Student: A tryptophan on a strand stands out at this site, among helices and loops that mix oily and charged side chains. The target is a PH domain-containing protein from Actinomycetes, possibly just one domain of it, and the binder is a nanobody.

The target sequence is: MRLYLVKDEEERLVWVAALAHETMYAYVANTGKFHDNNALRNDFYMVRRFTYEEIGPAEARRLIGQGIGTLNETDHPNALVKWRADPKPLAPADVLSMAAGSNG

The starting nanobody is: EVQLVESGGGLVQPGGSLRLSCAASGFTFSSYDMSWVRQAPGKGLEWVATILKDGSNTYYVDSVKGRFTISRDNAKKSLYLQMNSLRAEDTAVYYCARYAATIESILQDNLFDHRGQGTLVTVSS

How are its mutants judged?

Tutor: All structures and outcomes here come from computation, and none is measured in a laboratory. Each mutant is compared with the reference, meaning the best design so far. Residues are numbered sequentially along each chain, without an antibody numbering scheme.

Student: In the binder's CDR3, what does Ile103 to Phe do?

Tutor: It is predicted to be harmless but no real help, so the reference stays. Isoleucine rests against the target's Val14 and that tryptophan, Trp15. Phenylalanine keeps Trp15, gives up Val14 and reaches Leu71 and His76, which looks like an even trade.

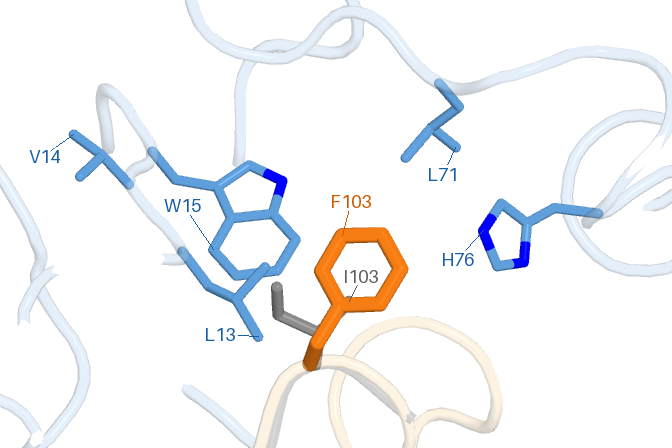
Ile103 to Phe, with the old side chain in gray, the new one in orange, and target Val14, Trp15, Leu71 and His76 in blue. These views use one predicted model apiece and draw its polar contacts as dashes; the description keeps to bonds found in a majority of the models.

Student: And Asp109 to Thr, in the same loop?

Tutor: This mutant is expected to be a far weaker binder. Aspartate lies against target Asn38 and hydrogen-bonds to the backbone of Asn38 and Ala39. With threonine, the complex has no reliable predicted arrangement, so the loss of those bonds is only a plausible cause.

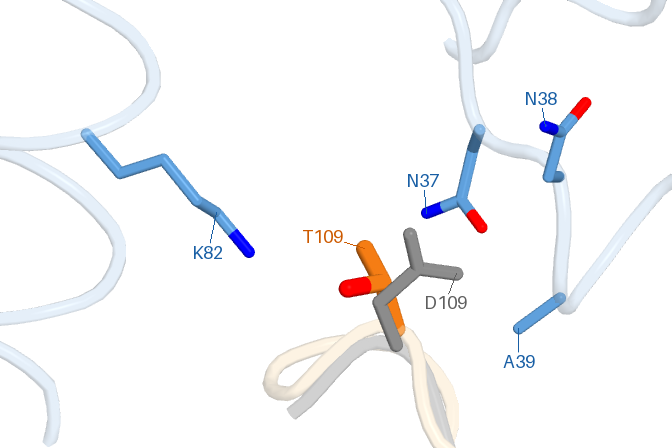
Asp109 to Thr, beside target Asn37, Asn38 and Ala39.

Student: What about Leu52 to Val, in CDR2?

Tutor: It outperforms the reference in silico and takes its place. Both side chains touch target Val47, and the gains come nearby: binder Asp33 now meets Val47, and binder Tyr59 hydrogen-bonds to the backbone of target Met46. The shorter side chain may let its neighbours settle closer.

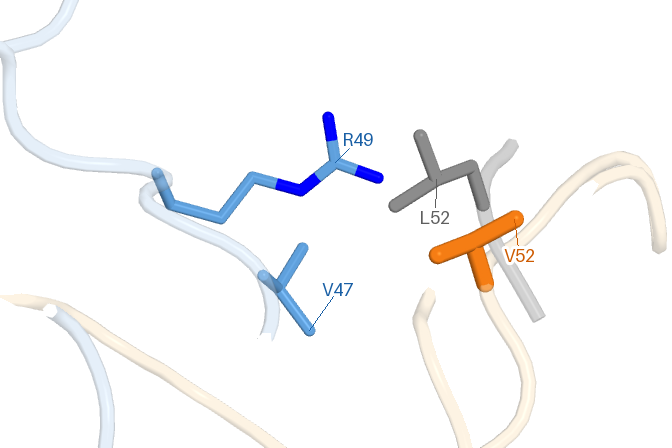
Leu52 to Val, with target Val47 and Arg49.

Student: With Val52 carried forward, how does Asp33 to Ile in CDR1 fare?

Tutor: It is predicted to be very harmful. Isoleucine touches target Val47 and Arg49 but cannot replace aspartate's salt bridge to that arginine. Binder Val52 also loses Val47, and binder Tyr59 loses its hydrogen bond. Oily contact seems a poor substitute for the charge pair.

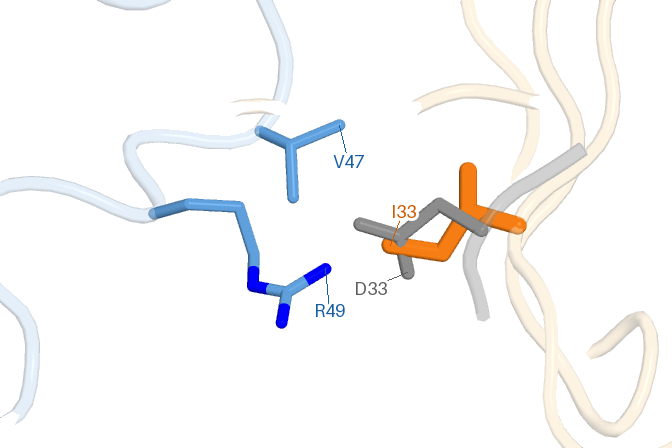
Asp33 to Ile, near target Val47 and Arg49.

Student: And Asp33 to Ala?

Tutor: It underperforms badly in silico. The salt bridge goes, alanine only grazes target Val47, and binder Tyr59 slips off that valine. Binder Thr50 and Ala101 gain contacts, and binder Lys53 no longer sits near the like charge of target Arg49, but these changes do not compensate. Both substitutions suggest that the carboxylate matters.

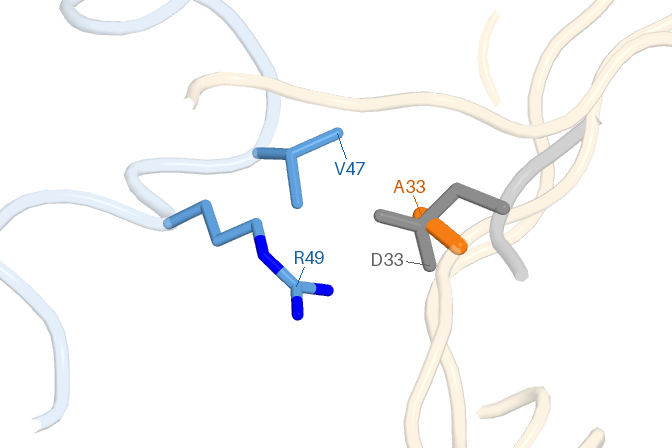
Asp33 to Ala, near target Val47 and Arg49.

Student: Back in CDR3, what comes of Ile103 to Pro?

Tutor: A weaker binder is expected. Proline keeps target Val14 but loses Trp15, while binder Leu107 parts from target Ala79. Its compact ring probably covers less of the hydrophobic patch, and may also constrain the loop's backbone.

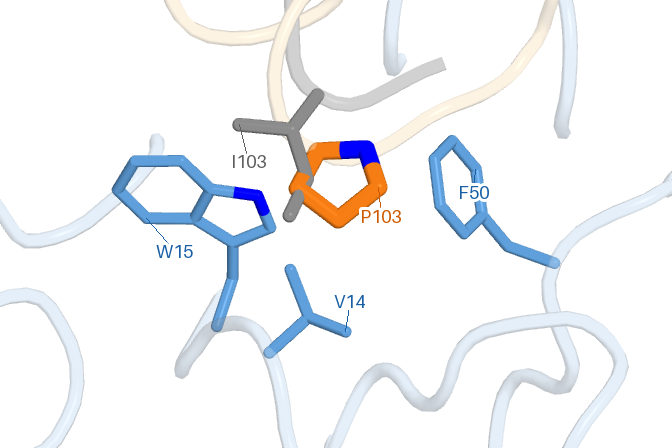
Ile103 to Pro, with target Val14, Trp15 and Phe50.

Student: How about Ile106 to Tyr?

Tutor: That is predicted to be severely harmful. Isoleucine nestles among target Trp15, Ala39, Leu40 and Phe50, with a backbone hydrogen bond to Asn37. The mutant cannot be placed with confidence, but a long ring with a polar tip may simply not fit this oily space.

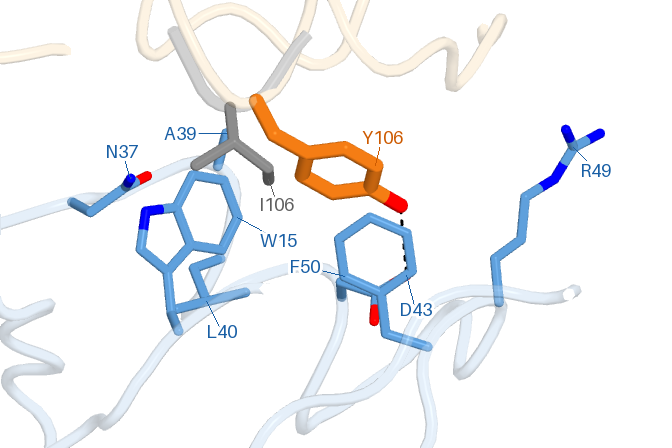
Ile106 to Tyr, among target Trp15, Ala39, Leu40 and Phe50.

Student: What if one aromatic replaces another, as in Tyr99 to Trp?

Tutor: The mutant underperforms by a wide margin in silico. This CDR3 tyrosine leans on target Met46 and Val47 and hydrogen-bonds to Asp43. Tryptophan is bulkier and lacks the hydroxyl. Either difference could matter, and there is no trustworthy structure to tell them apart.

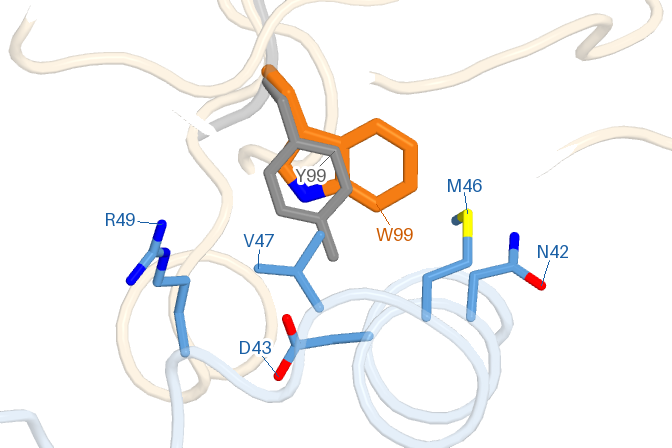
Tyr99 to Trp, laid onto the earlier design's pose, with target Asp43, Met46 and Val47.

Student: What does Ala101 to Leu do, further along the loop?

Tutor: It is expected to make a much weaker binder. Alanine sits against target Arg49 and Phe50, and leucine keeps both while adding Asp43. An extra contact need not be favorable: this one may crowd the site or shield a charged group from water.

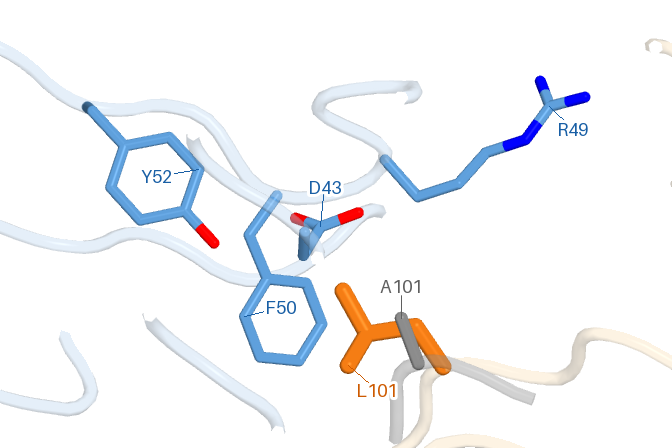
Ala101 to Leu, with target Asp43, Arg49 and Phe50.

Student: And Leu111 to Phe, toward the end of CDR3?

Tutor: The substitution is predicted to be very harmful. Leucine spans Ala39, Asn42 and Asp43 on a helical stretch of the target, whereas phenylalanine retains only Ala39. A rigid, flat ring apparently follows that surface less well.

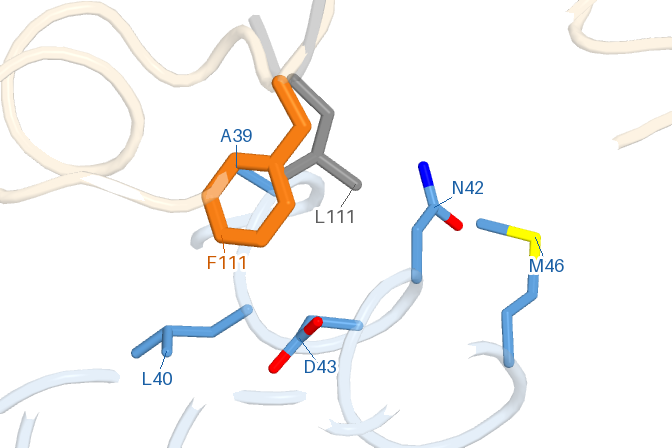
Leu111 to Phe, beside target Ala39, Asn42 and Asp43.

Student: In CDR2, what happens with Thr50 to Glu?

Tutor: In silico, it underperforms heavily. Threonine only brushes target Met46 and Val47, and the glutamate mutant has no dependable placement. One possible reason is the cost of putting a longer, charged side chain beside two hydrophobic residues.

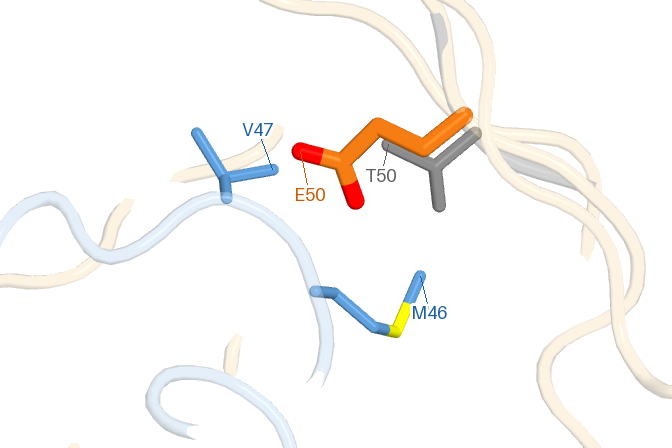
Thr50 to Glu, near target Met46 and Val47.

Student: How does Ala101 to Thr compare with the reference?

Tutor: It is expected to be a weaker binder, though the drop is smaller than with leucine. Threonine keeps target Arg49 and Phe50, and both touches and hydrogen-bonds to Asp43. The polar group may suit that aspartate better than leucine does, while the added bulk still carries a cost.

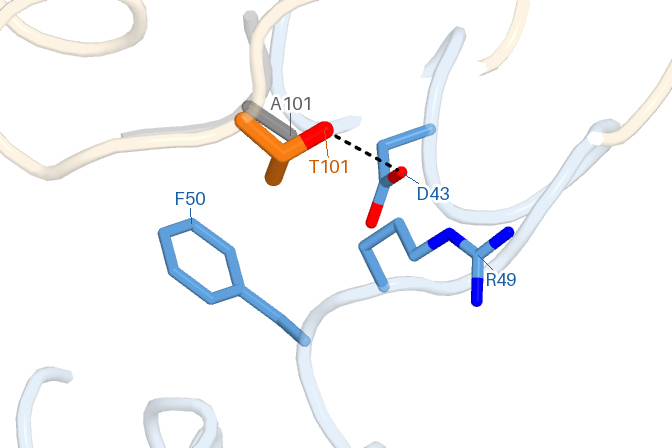
Ala101 to Thr, with target Asp43, Arg49 and Phe50.

Student: What about Ile103 to Phe now that the binder carries Val52?

Tutor: Here it is predicted to be helpful, and the mutant becomes the reference. The ring keeps target Trp15 and exchanges Val14 for Leu71. Elsewhere, binder Thr50 gains target Met46 and binder Asp33 loses target Val47. These contacts do not clearly explain why Val52 changes the result, but they come with a lesson: a substitution's value can depend on its background.

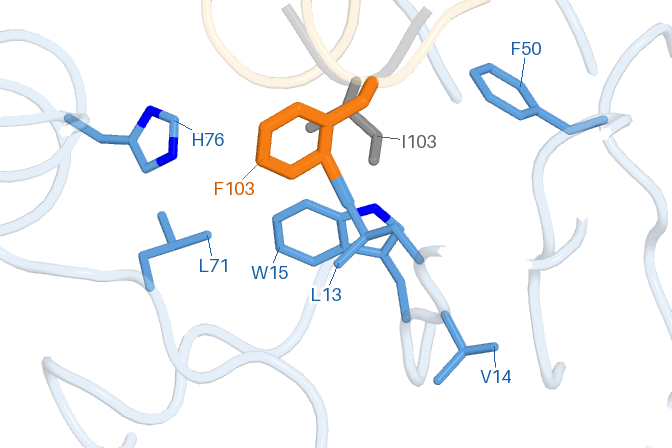
Ile103 to Phe, among target Val14, Trp15, Phe50 and Leu71.

Student: With Val52 and Phe103 in the binder, what does Asp109 to His do?

Tutor: It underperforms sharply in silico. Histidine stays against target Asn37 and finds Trp83, even forming a hydrogen bond there, but aspartate's bonds to the backbone of Asn38 and Ala39 disappear. Backbone amides at the start of a helix often welcome a negative charge, which may be what histidine lacks.

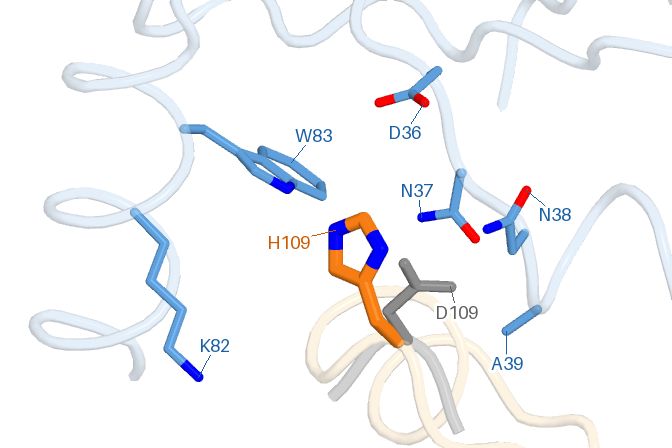
Asp109 to His, with target Asn37, Asn38, Ala39 and Trp83.

Student: And Ala101 to Leu on this reference?

Tutor: Again it is predicted to be very harmful. Leucine adds target Asp43 to alanine's contacts with Arg49 and Phe50, and this time binder Leu111 loses its own contact with Asp43. That fits the idea of limited room around the aspartate.

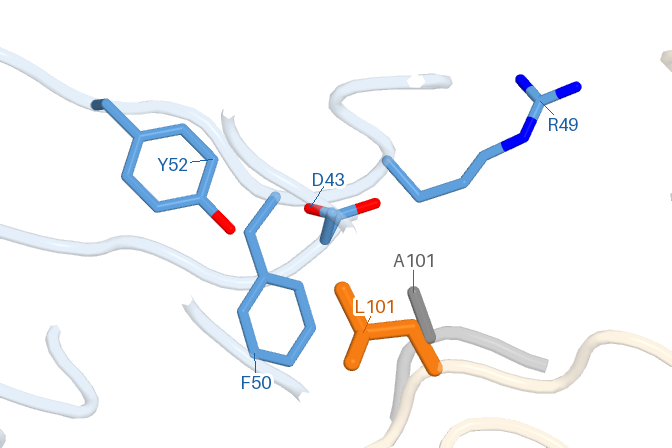
Ala101 to Leu, beside target Asp43, Arg49 and Phe50.

Student: What is the effect of Ser105 to Val, in mid-CDR3?

Tutor: A far weaker binder is expected. Serine skims target Ala39 and Phe50, valine skims only Ala39, and binder Thr50 loses target Met46. Such small contact changes do not account for so large a drop.

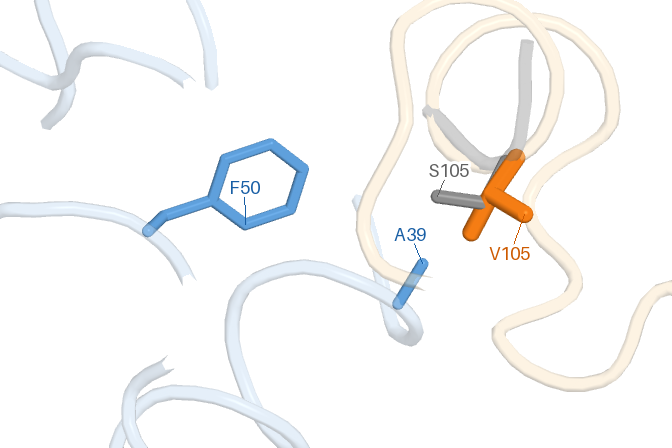
Ser105 to Val, near target Ala39 and Phe50.

Student: How does Leu111 to Met fare?

Tutor: It greatly underperforms in silico. Methionine holds on to target Ala39 and Asp43 but misses Asn42, as phenylalanine does. Hydrophobicity alone seems insufficient here, and leucine's branched shape may be what matches the helix.

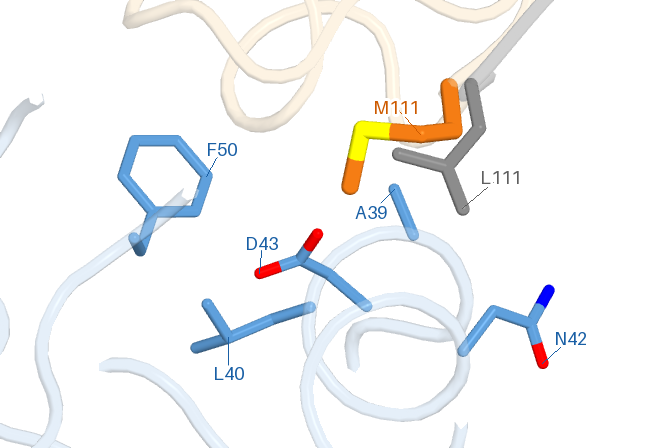
Leu111 to Met, with target Ala39, Asn42 and Asp43.

Student: And Asp109 to Leu?

Tutor: This is predicted to be highly harmful. Leucine resembles aspartate in outline, but its side chain cannot hydrogen-bond to the target's backbone, and it touches only Asn37. Binder Thr50 and Leu107 also lose target Met46 and Ala79, respectively. Together with threonine and histidine, it points to a need for the carboxylate.

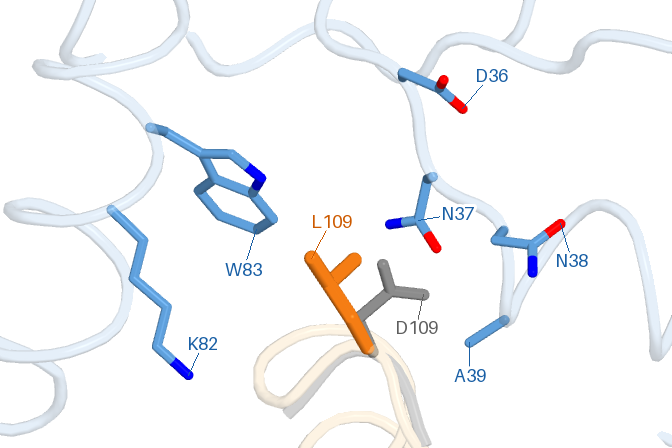
Asp109 to Leu, beside target Asn37, Asn38 and Ala39.

Student: What about Ser105 to Leu?

Tutor: The mutant is expected to be a stronger binder and becomes the reference. Serine's light touches give way to no lasting target contact at all. However, binder Asp33, Tyr99 and Thr102 gain target Val47, Arg49 and Glu9, respectively, and binder Lys53 is no longer close to Arg49. In exchange, binder Tyr59 loses Val47 and binder Ala101 loses Phe50. The effect looks indirect: the loop may favor a shape that suits leucine but not valine, which branches right beside the backbone.

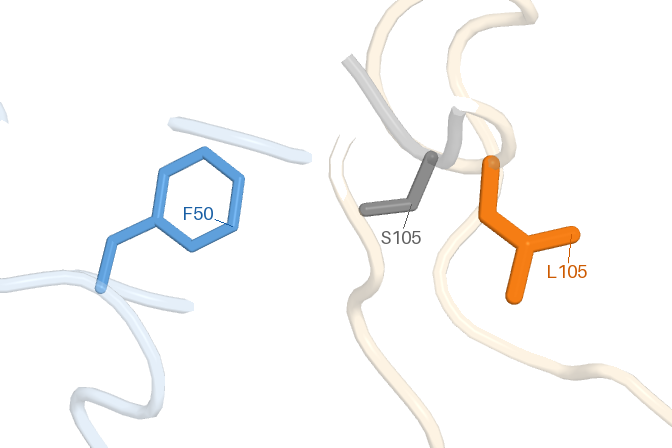
Ser105 to Leu, with target Phe50.

Student: Which design comes out best overall?

Tutor: The one combining Leu52 to Val, Ile103 to Phe and Ser105 to Leu. It is expected to be a much stronger binder than the starting nanobody, and its interface is predicted with confidence.

Its sequence is: EVQLVESGGGLVQPGGSLRLSCAASGFTFSSYDMSWVRQAPGKGLEWVATIVKDGSNTYYVDSVKGRFTISRDNAKKSLYLQMNSLRAEDTAVYYCARYAATFELILQDNLFDHRGQGTLVTVSS

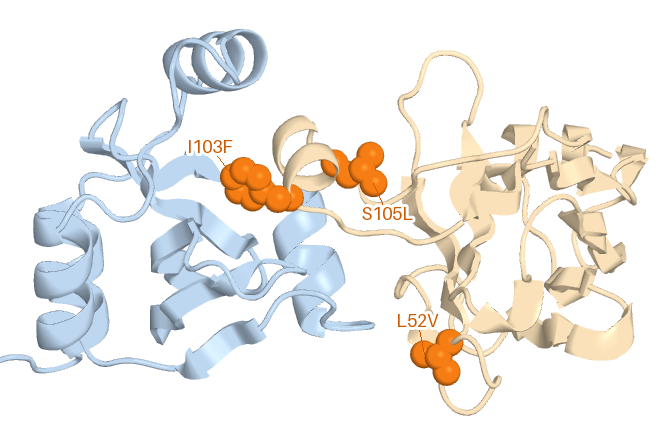
The whole final complex, with the target in pale blue, the binder in pale orange and the side chains that differ from the start as orange spheres.

Student: So what does this target want from a binder?

Tutor: The predictions favor a CDR3 that covers the hydrophobic patch around target Trp15, here with binder Phe103, Ile106 and Leu107, which together also reach target Leu40, Phe50, Leu71 and Trp83. They favor specific polar anchors too: binder Asp109 for the backbone of target Asn38 and Ala39, and binder Tyr99 for target Asp43. A small alanine suits binder position 101, and leucine suits 111.

Around target Met46 and Val47, binder Trp47, Thr50 and Tyr59 supply packing, with valine preferred to leucine at 52. Aspartate is favored at binder position 33, although its salt bridge to target Arg49 is absent from the final model. Leucine is favored at 105, apparently through its effect on the loop.

The predictions argue against replacing those polar anchors, adding bulk at binder positions 101 or 106, reshaping 111, or placing glutamate at 50, proline at 103 or valine at 105.